# Nanobody design against a phage gp6-like head-tail connector protein

The site on this phage gp6-like head-tail connector protein from Caldilinea sp. posed a problem of mixed chemistry. Its helices and loops set leucines, valines and tryptophans beside charged side chains, so a binder had to cover greasy surface without burying charges unpaired. All structures and binding effects here were computed, and none was tested experimentally.

Target: MAAYCTAAEVKAFGRDSTLDDAVLLLLIESVSDLVDRWCRRTFVPASGTRTYDRIDGKTIRLDRELVALTRITTNAGQTFLPASVRLEPRSGPPYLWLTLTGYSDQFLYSGTEVDAVSVEGTWGYKATVPNPIRLATMKWVLTEYNKADVQGFNSIGAAGMSVGMAWASEAAPPMEVQEILALYRRRRIEAAVNGQ

Starting nanobody: QVQLVESGGGLVQAGGSLRLSCAASGRTSSIYVYGWFRQAPGKERESVAAIRSSGGPIHYADSVKGRFTISRDNSKNTVYLQMNSLKPEDTAVYYCAAVASSPSSPYDLRLYWGQGTQVTVSS

Computed backbone of the complex, before any changes:
Amino acid sequence: MAAYCTAAEVKAFGRDSTLDDAVLLLLIESVSDLVDRWCRRTFVPASGTRTYDRIDGKTIRLDRELVALTRITTNAGQTFLPASVRLEPRSGPPYLWLTLTGYSDQFLYSGTEVDAVSVEGTWGYKATVPNPIRLATMKWVLTEYNKADVQGFNSIGAAGMSVGMAWASEAAPPMEVQEILALYRRRRIEAAVNGQ
Amino acid sequence: QVQLVESGGGLVQAGGSLRLSCAASGRTSSIYVYGWFRQAPGKERESVAAIRSSGGPIHYADSVKGRFTISRDNSKNTVYLQMNSLKPEDTAVYYCAAVASSPSSPYDLRLYWGQGTQVTVSS
């Protein structure tokens, strides 16, 4: 799941047990997606494989952050396991580079240079959602909840025709939320170089 | 604008099944999440199930796990709630809801509700 907090956490943080759980659920999921979009990364780890074209040398510059490596394979049938690979930064995840450590190790290819290297692992920022991301999500959810059109049954949709409620138009997250997220936001140019 | 129209409610005996539909129209590409909610007489509205517009189910209430299944058909912009092994306590008005971005900003969220459809489970 991509949810960065629970309805119970939002109610405890806002000190208001009367908040509508149903509305909170929808907002939590939507805001969590917006946090990812704003930060240009995901904070929930997911297992998967990403592919790369031919690599010059022994080092792969990853297009997404990696929490843990499972294996690297090439289209020539090579397999490299984590013991033969150094992940960087060495201080721990998230990792952005990997380097083959054997003196004679090199990437070998067969046929095509396109998608010639596969990196399997757990992708994401860290093994768990950072507490500041959880806090930012809760603050943003409360901001959206407190707009008058969302609280209770102020909209006629719950008892009548489906009608869109207008929330205040904002080009960016609330300023308080932006301050928290600033340390986690990837720069637009960095995200594009790393494969989007 | 997003419009949501529920259908498929009705009267059913305990142990029976119903399938609810929620047809979305308008700016459906801006929808992040759909949800089914219900409100029984004298009770607070509660979430039943939720599904991402571009993924699988993300939530089931404990009271419906294993009995209800949320799904969607992107080609028809329709979300379904398959309700099996119905119990009298499932009697409620069931609402479809969606959260979407506005045309002016991806960070400007809007909440849309359908009119609701009555489900009555007799003992």
């Amino acid at each position: 799941m991509a949810a960065y907090c629970t309805a119970a956490e939002v109610k405890a943080f806002g000190r208001d047990s009367t908040l509508d759980d149903a509305v909170l659920l929808l907002l939590i999921e939507s805001v969590s997606d917006l946090v990812d979009r704003w930060c240009r990364r995901t904070f929930v780890p997911a297992s998967g494989t990403r592919t790369y074209d031919r690599i010059d040398g022994k080092t792969i510059r990853l297009d997404r952050e990696l929490v843990a490596l499972t294996r690297i394979t090439t289209n020539a049938g090579q397999t490299f396991l984590p013991a033969s690979v150094r992940l960087e930064p060495r201080s721990g995840p998230p990792y952005l580079w990997l380097t083959l450590t054997g003196y004679s190790d090199q990437f070998l290819y067969s046929g095509t240079e396109v998608d010639a290297v596969s990196v399997e692992g757990t992708w994401g920022y860290k093994a768990t959602v950072p507490n500041p991301i959880r806090l930012a999500t809760m603050k943003w959810v409360l901001t959206e909840y407190n707009k008058a059109d969302v609280q209770g049954f102020n909209s006629i949709g719950a008892a009548g025709m489906s009608v869109g409620m207008a929330w205040a138009s904002e080009a960016a997250p609330p300023m308080e939320v932006q301050e928290i997220l600033a340390l986690y936001r990837r720069r637009r140019i960095e995200a594009a170089v790393n494969g989007q | 604008q997003v419009q949501l129209v529920e259908s498929g409610g009705g009267l059913v005996q305990a142990g029976g099944s119903l399938r609810l539909s929620c047809a979305a129209s308008g700016r459906t590409s801006s929808i992040y999440v759909y949800g089914w909610f219900r409100q029984a007489p004298g009770k607070e509205r509660e979430s039943v199930a939720a599904i991402r517009s571009s993924g699988g189910p993300i939530h089931y209430a404990d009271s419906v796990k294993g009995r209800f299944t949320i799904s969607r058909d992107n080609s028809k912009n329709t979300v379904y709630l398959q309700m099996n092994s119905l119990k009298p306590e499932d009697t409620a008005v069931y609402y479809c809801a969606a959260v979407a971005s506005s045309p002016s900003s991806p960070y400007d969220l809007r909440l849309y509700w359908g009119q609701g459809t009555q489900v009555t489970v007799s003992s």

Residues were numbered sequentially along each chain, not by an antibody scheme. Each step made one or two swaps in the parent sequence, meaning the best nanobody up to that point.

Step 1. D108S changed a CDR3 aspartate that lay against target S169. Swapped into the parent sequence, it was predicted to boost binding, and it was carried forward. The serine only grazed target E144, K147 and E170, but the pose shifted. Binder V99 reached target L27, binder Y107 reached target R37, and the backbone of binder L109 hydrogen-bonded to target E144, while contacts with target W167 were lost. Removing a negative charge near two glutamates may have let the loop settle.

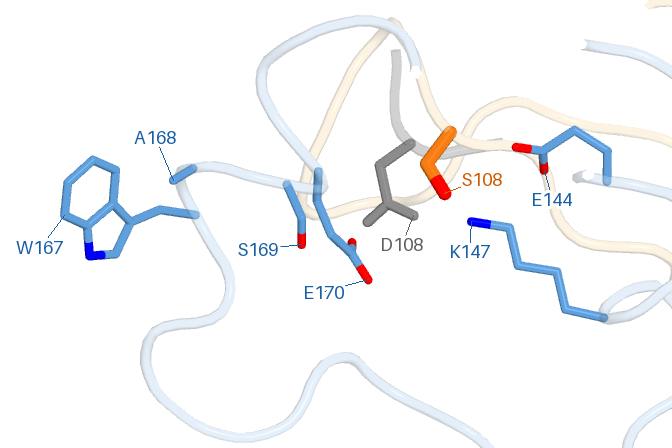
D108S near target E144, K147, S169 and E170, with the old side chain gray, the new one orange and target residues blue. In every panel, a dashed line is a polar contact in that particular model; some don't hold up in repeat predictions, and the text doesn't count them.

Step 2. S102A removed the hydroxyl from a CDR3 serine that had no stable contact with the target. The variant was modelled to be about as good a binder as the parent sequence, which stayed in place. The alanine found no partner either, so the hydroxyl probably contributed little.

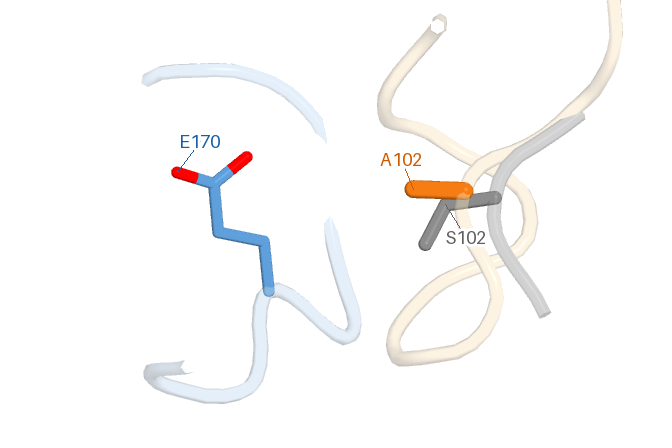
S102A, shown with target E170.

Step 3. L109R+R110Y altered two CDR3 neighbors. The leucine had nestled against target S30, L34 and E144, and the arginine had hydrogen-bonded to target Q151. The pair was expected to weaken the complex greatly and was dropped. The model could not place this variant reliably, leaving no new contacts to interpret. A charged arginine may have fitted the leucine's partly greasy seat poorly, but either swap could have been responsible.

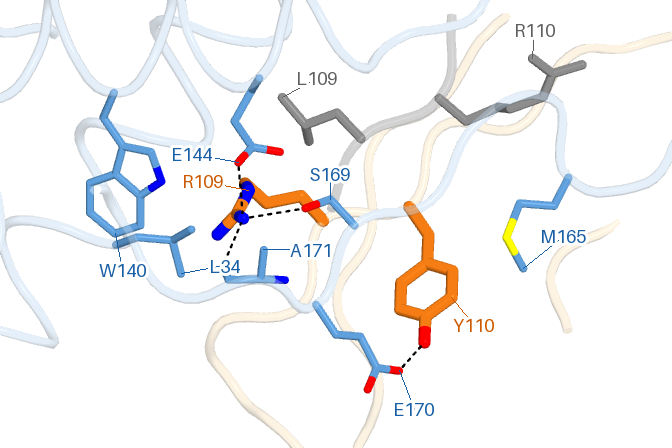
L109R+R110Y, with target L34, W140, E144 and M165.

Step 4. Y34F+I58V trimmed a CDR1 tyrosine that brushed target L26 and a CDR2 isoleucine that rested on target E29. Together they impaired predicted binding and were not kept. Binder F34 still brushed the same leucine, whereas V58 lost steady contact, and in the shifted pose binder R52 lay against target E29. The shorter valine was a plausible cause, although the missing tyrosine hydroxyl could also have mattered.

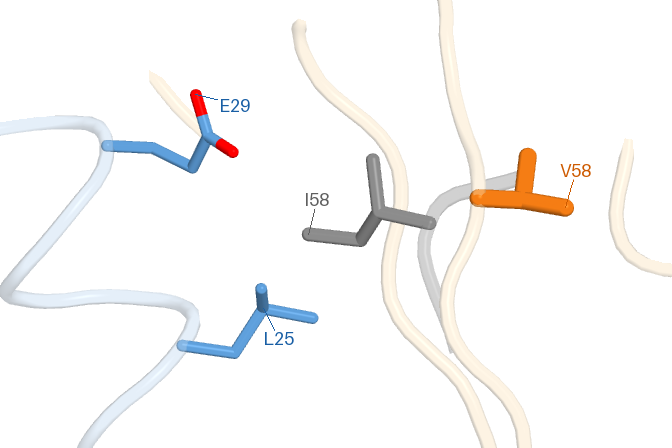
I58V beside target L25 and E29.

Step 5. G56E+S105N replaced a CDR2 glycine with no lasting target contact and a CDR3 serine that touched target E170 and hydrogen-bonded to its backbone. The variant was a better predicted binder than the parent sequence and took its place. Binder N105 kept the hydrogen bond and now leaned on target A171, while E56 found no steady partner. The longer amide may have fitted this target loop better, though the two swaps were not separated.

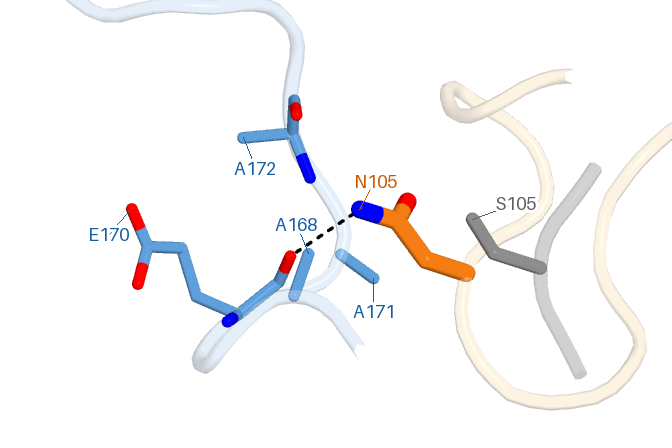
S105N with target A168, E170, A171 and A172.

Step 6. Y32F+R52K changed a CDR1 tyrosine that covered target S30, D33, L34 and R37, hydrogen-bonding to the last, and a CDR2 arginine that formed a salt bridge with target E29. The pair was expected to strengthen the complex, and both swaps were retained. Binder F32 covered the same four residues without the hydrogen bond, and K52 merely skimmed target A2 and E29. The contacts did not explain the gain, although exposed polar links often add little because water competes for them.

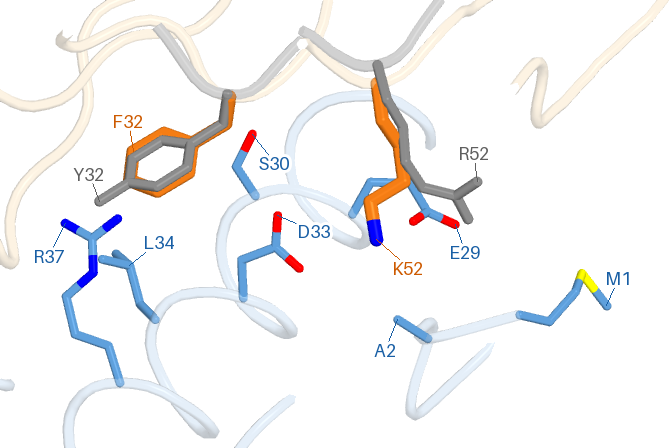
Y32F+R52K, with target A2, E29, S30, D33, L34 and R37.

Step 7. S104A+Y107E altered a CDR3 serine with no steady partner and a CDR3 tyrosine that lay among target L34, W38, W140, A171, A172 and P173. In the parent sequence, these swaps were computed to impair binding, so they were discarded. Of that cluster, binder E107 held only W38. The pose moved, bringing binder S102, N105 and S108 onto target E170, which A104 just touched. Trading an aromatic ring for a carboxylate in a hydrophobic pocket was the likelier cause.

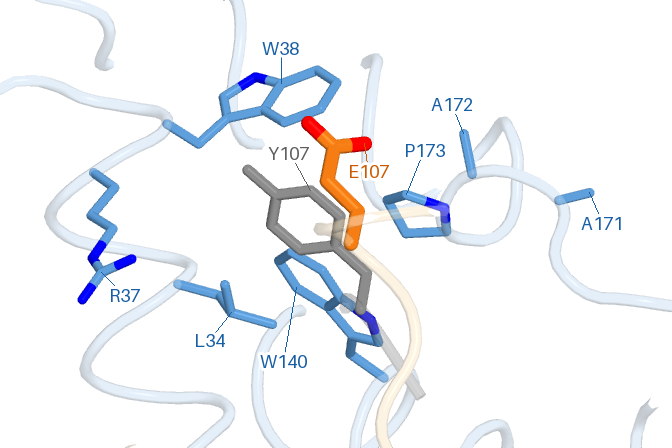
Y107E among target L34, W38, W140, A171, A172 and P173.

Step 8. E56D+L109Y shortened the CDR2 glutamate, by then in faint contact with target M1, and enlarged the CDR3 leucine seated on target S30, L34 and E144. The variant was predicted to be a far worse binder than the parent sequence and was set aside. No trustworthy pose emerged. Position 109 was the stronger suspect, since it sat within the interface and position 56 at its fringe.

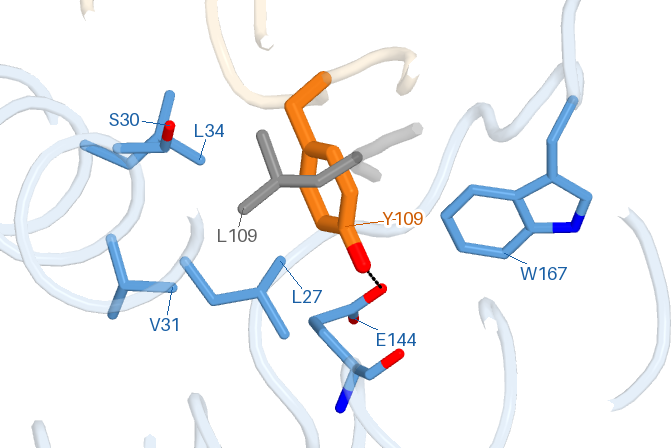
L109Y, with target L27, S30, V31, L34, E144 and W167.

Step 9. L111I moved the branch point of a CDR3 leucine that touched target V23 and V150. It was expected to leave the complex about as stable as before, and the leucine stayed. The isoleucine made no consistent target contact, which suggested that the leucine's packing was dispensable.

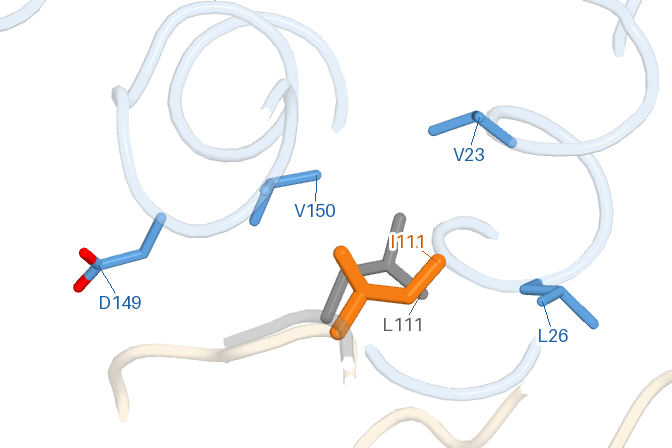
L111I near target V23, L26, D149 and V150.

Step 10. G35D+L111F replaced a CDR1 glycine that grazed target L26, along with the same CDR3 leucine on target V23 and V150. The swaps did not appreciably alter predicted binding and were not adopted. Binder D35 pressed against target L26, and F111 met target L27, V150 and F153, with a backbone hydrogen bond to target D149. As the pose shifted, binder framework residues F37 and R45 gained contacts around target F153, while binder F37 and S47 left target A22. Gains and losses may have cancelled.

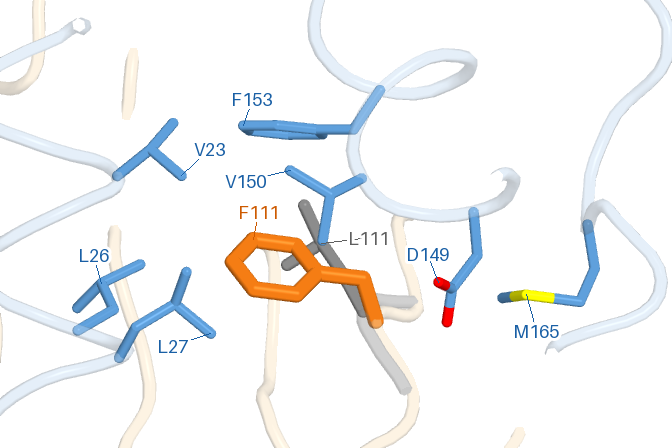
L111F with target V23, L27, D149, V150 and F153, the old binder laid onto the new pose.

Step 11. L109Y+R110T changed the CDR3 leucine on target S30, L34 and E144 and its neighboring arginine, which now formed a salt bridge with target D149. The variant was modelled as a much poorer binder than the parent sequence and was rejected. Binder Y109 kept the leucine's neighbors and added target L27, W167 and S169, while T110 touched target A166 and made no salt bridge. The pose changed, and binder F32 lost target L34 and R37. As step 8 also hinted, the larger ring may have displaced the nanobody, so its extra contacts did not mean a better fit.

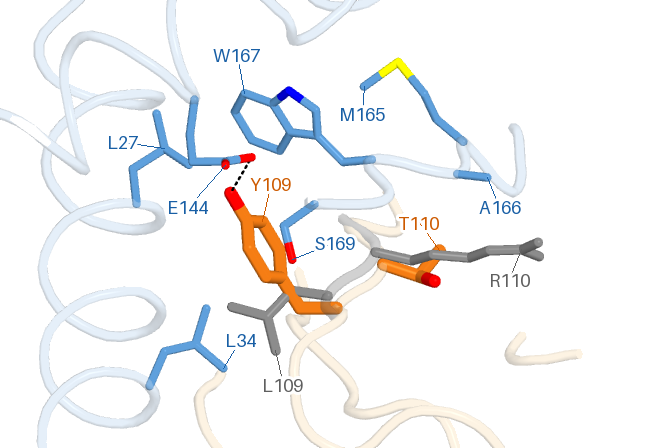
L109Y+R110T with target L27, L34, E144, A166 and W167, the old binder laid onto the new pose.

Step 12. E56T removed the charge from the CDR2 glutamate that lightly touched target M1. Complex stability was expected to remain about the same, and the parent sequence was kept. The threonine had no steady partner, though a shift brought binder R110 to target W167 and binder W113 to target I156. The charge seemed unnecessary, which pointed indirectly to S105N as the useful swap in step 5.

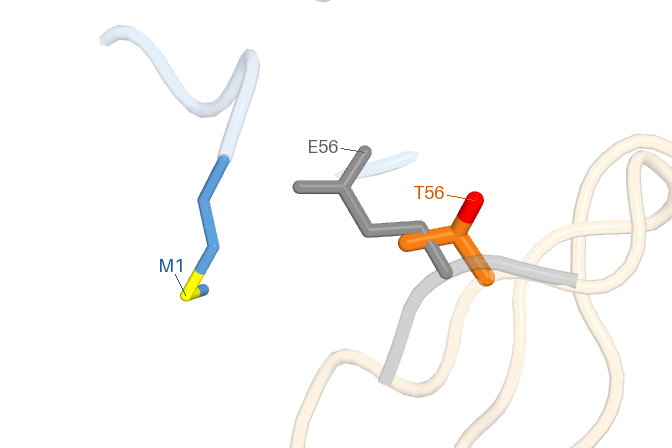
E56T, shown with target M1.

Step 13. Y107P+Y112L replaced two CDR3 tyrosines, the first in the target pocket around L34, W38 and W140 and the second against target S155. The swaps sharply impaired predicted binding and went no further. Binder P107 reached only target L34, and L112 brushed target S162 and V163. In the altered pose, binder P106 moved onto target A172 and P173. As in step 7, losing the ring probably left the pocket underfilled, and proline may also have distorted the loop.

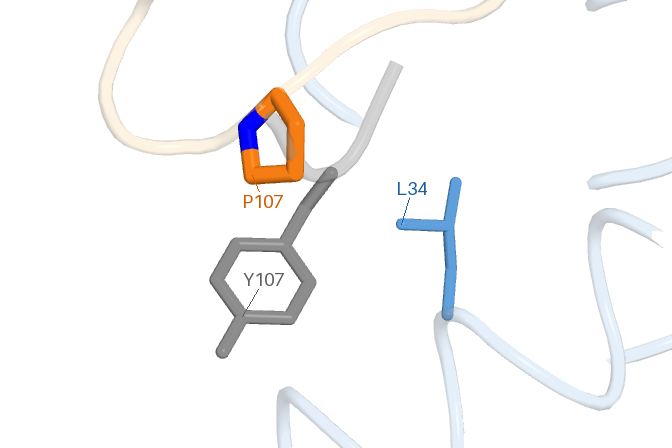
Y107P beside target L34, the old binder laid onto the new pose.

Step 14. V99R+S108K put positive charges in place of a CDR3 valine on target L26, L27 and S30 and the CDR3 serine, now hydrogen-bonded to target K147. The variant was computed to bind far worse than the parent sequence and was discarded. Binder R99 retained only target L27, while K108 turned to target A172 and the backbone of target W167. The pose shifted, giving binder K52 a salt bridge to target E29 but breaking the links from binder R45 to target D20 and from binder L109's backbone to target E144. Arginine likely suited the leucine patch poorly, and the lysine may have been repelled by target K147.

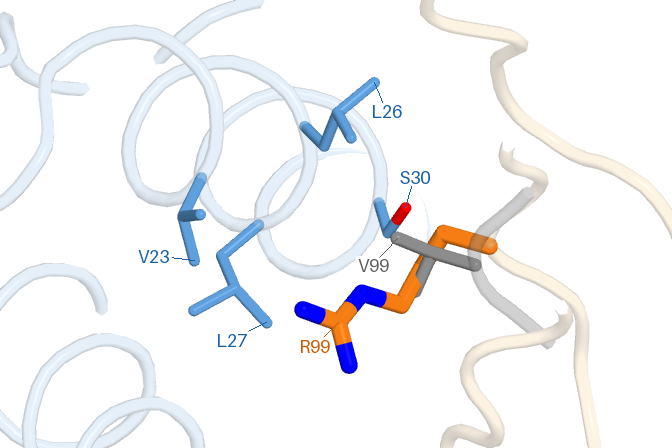
V99R facing target V23, L26, L27 and S30.

Step 15. K52R+V99W restored arginine at a CDR2 position that skimmed target A2 and E29, and enlarged the CDR3 valine on target L26, L27 and S30. The pair was expected to weaken the complex severely and was not kept. Binder R52 regained its salt bridge with target E29, and W99 touched target V23, L26 and L27 but lost target S30. Arginine had been present in earlier parent sequences, so the bulk of tryptophan seemed the main problem, consistent with step 14.

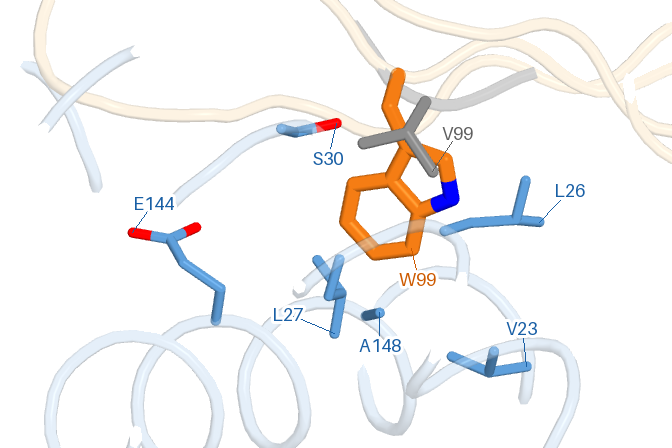
V99W with target V23, L26, L27 and S30.

The best design overall came from step 6 and carried Y32F+R52K+G56E+S105N+D108S. It was predicted to bind far better than the starting nanobody, with moderate confidence in the modelled interface.

Final nanobody: QVQLVESGGGLVQAGGSLRLSCAASGRTSSIFVYGWFRQAPGKERESVAAIKSSGEPIHYADSVKGRFTISRDNSKNTVYLQMNSLKPEDTAVYYCAAVASSPSNPYSLRLYWGQGTQVTVSS

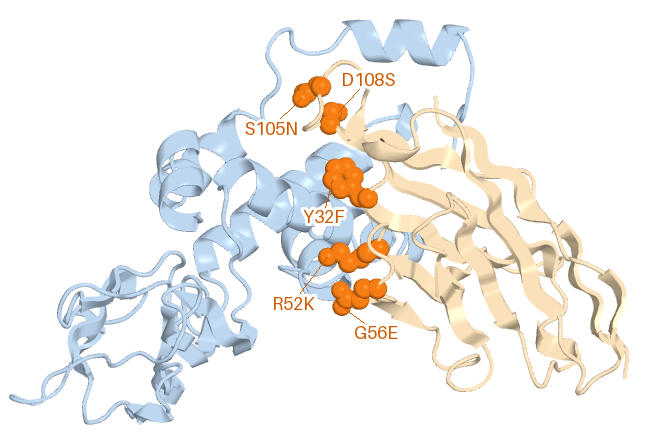
The final complex, with the target pale blue, the binder pale orange and side chains that differ from the start shown as orange spheres.

The predictions favored a binder that covered the target helix from A22 to W38 with closely fitted hydrophobic side chains. They pointed to an aromatic ring at binder 107 for the pocket by target W38 and W140, leucine at 109 by target L34 and E144, and compact valine at 99 on target L26 and L27. Binder F32 and I58 added packing along the helix. At the rim, neutral serine was preferred to aspartate at 108, and the best design had N105 by target A171, with salt bridges from binder R45 to target D20 and binder R110 to target D149.

Binder positions 56, 102 and 111 tolerated some change. The predictions argued against charge or extra bulk at 99 and 109, against losing the ring at 107, and possibly against lysine at 108, though all of these were tried only in paired swaps. Added contacts or a restored salt bridge did not rescue predicted binding when those central positions were changed.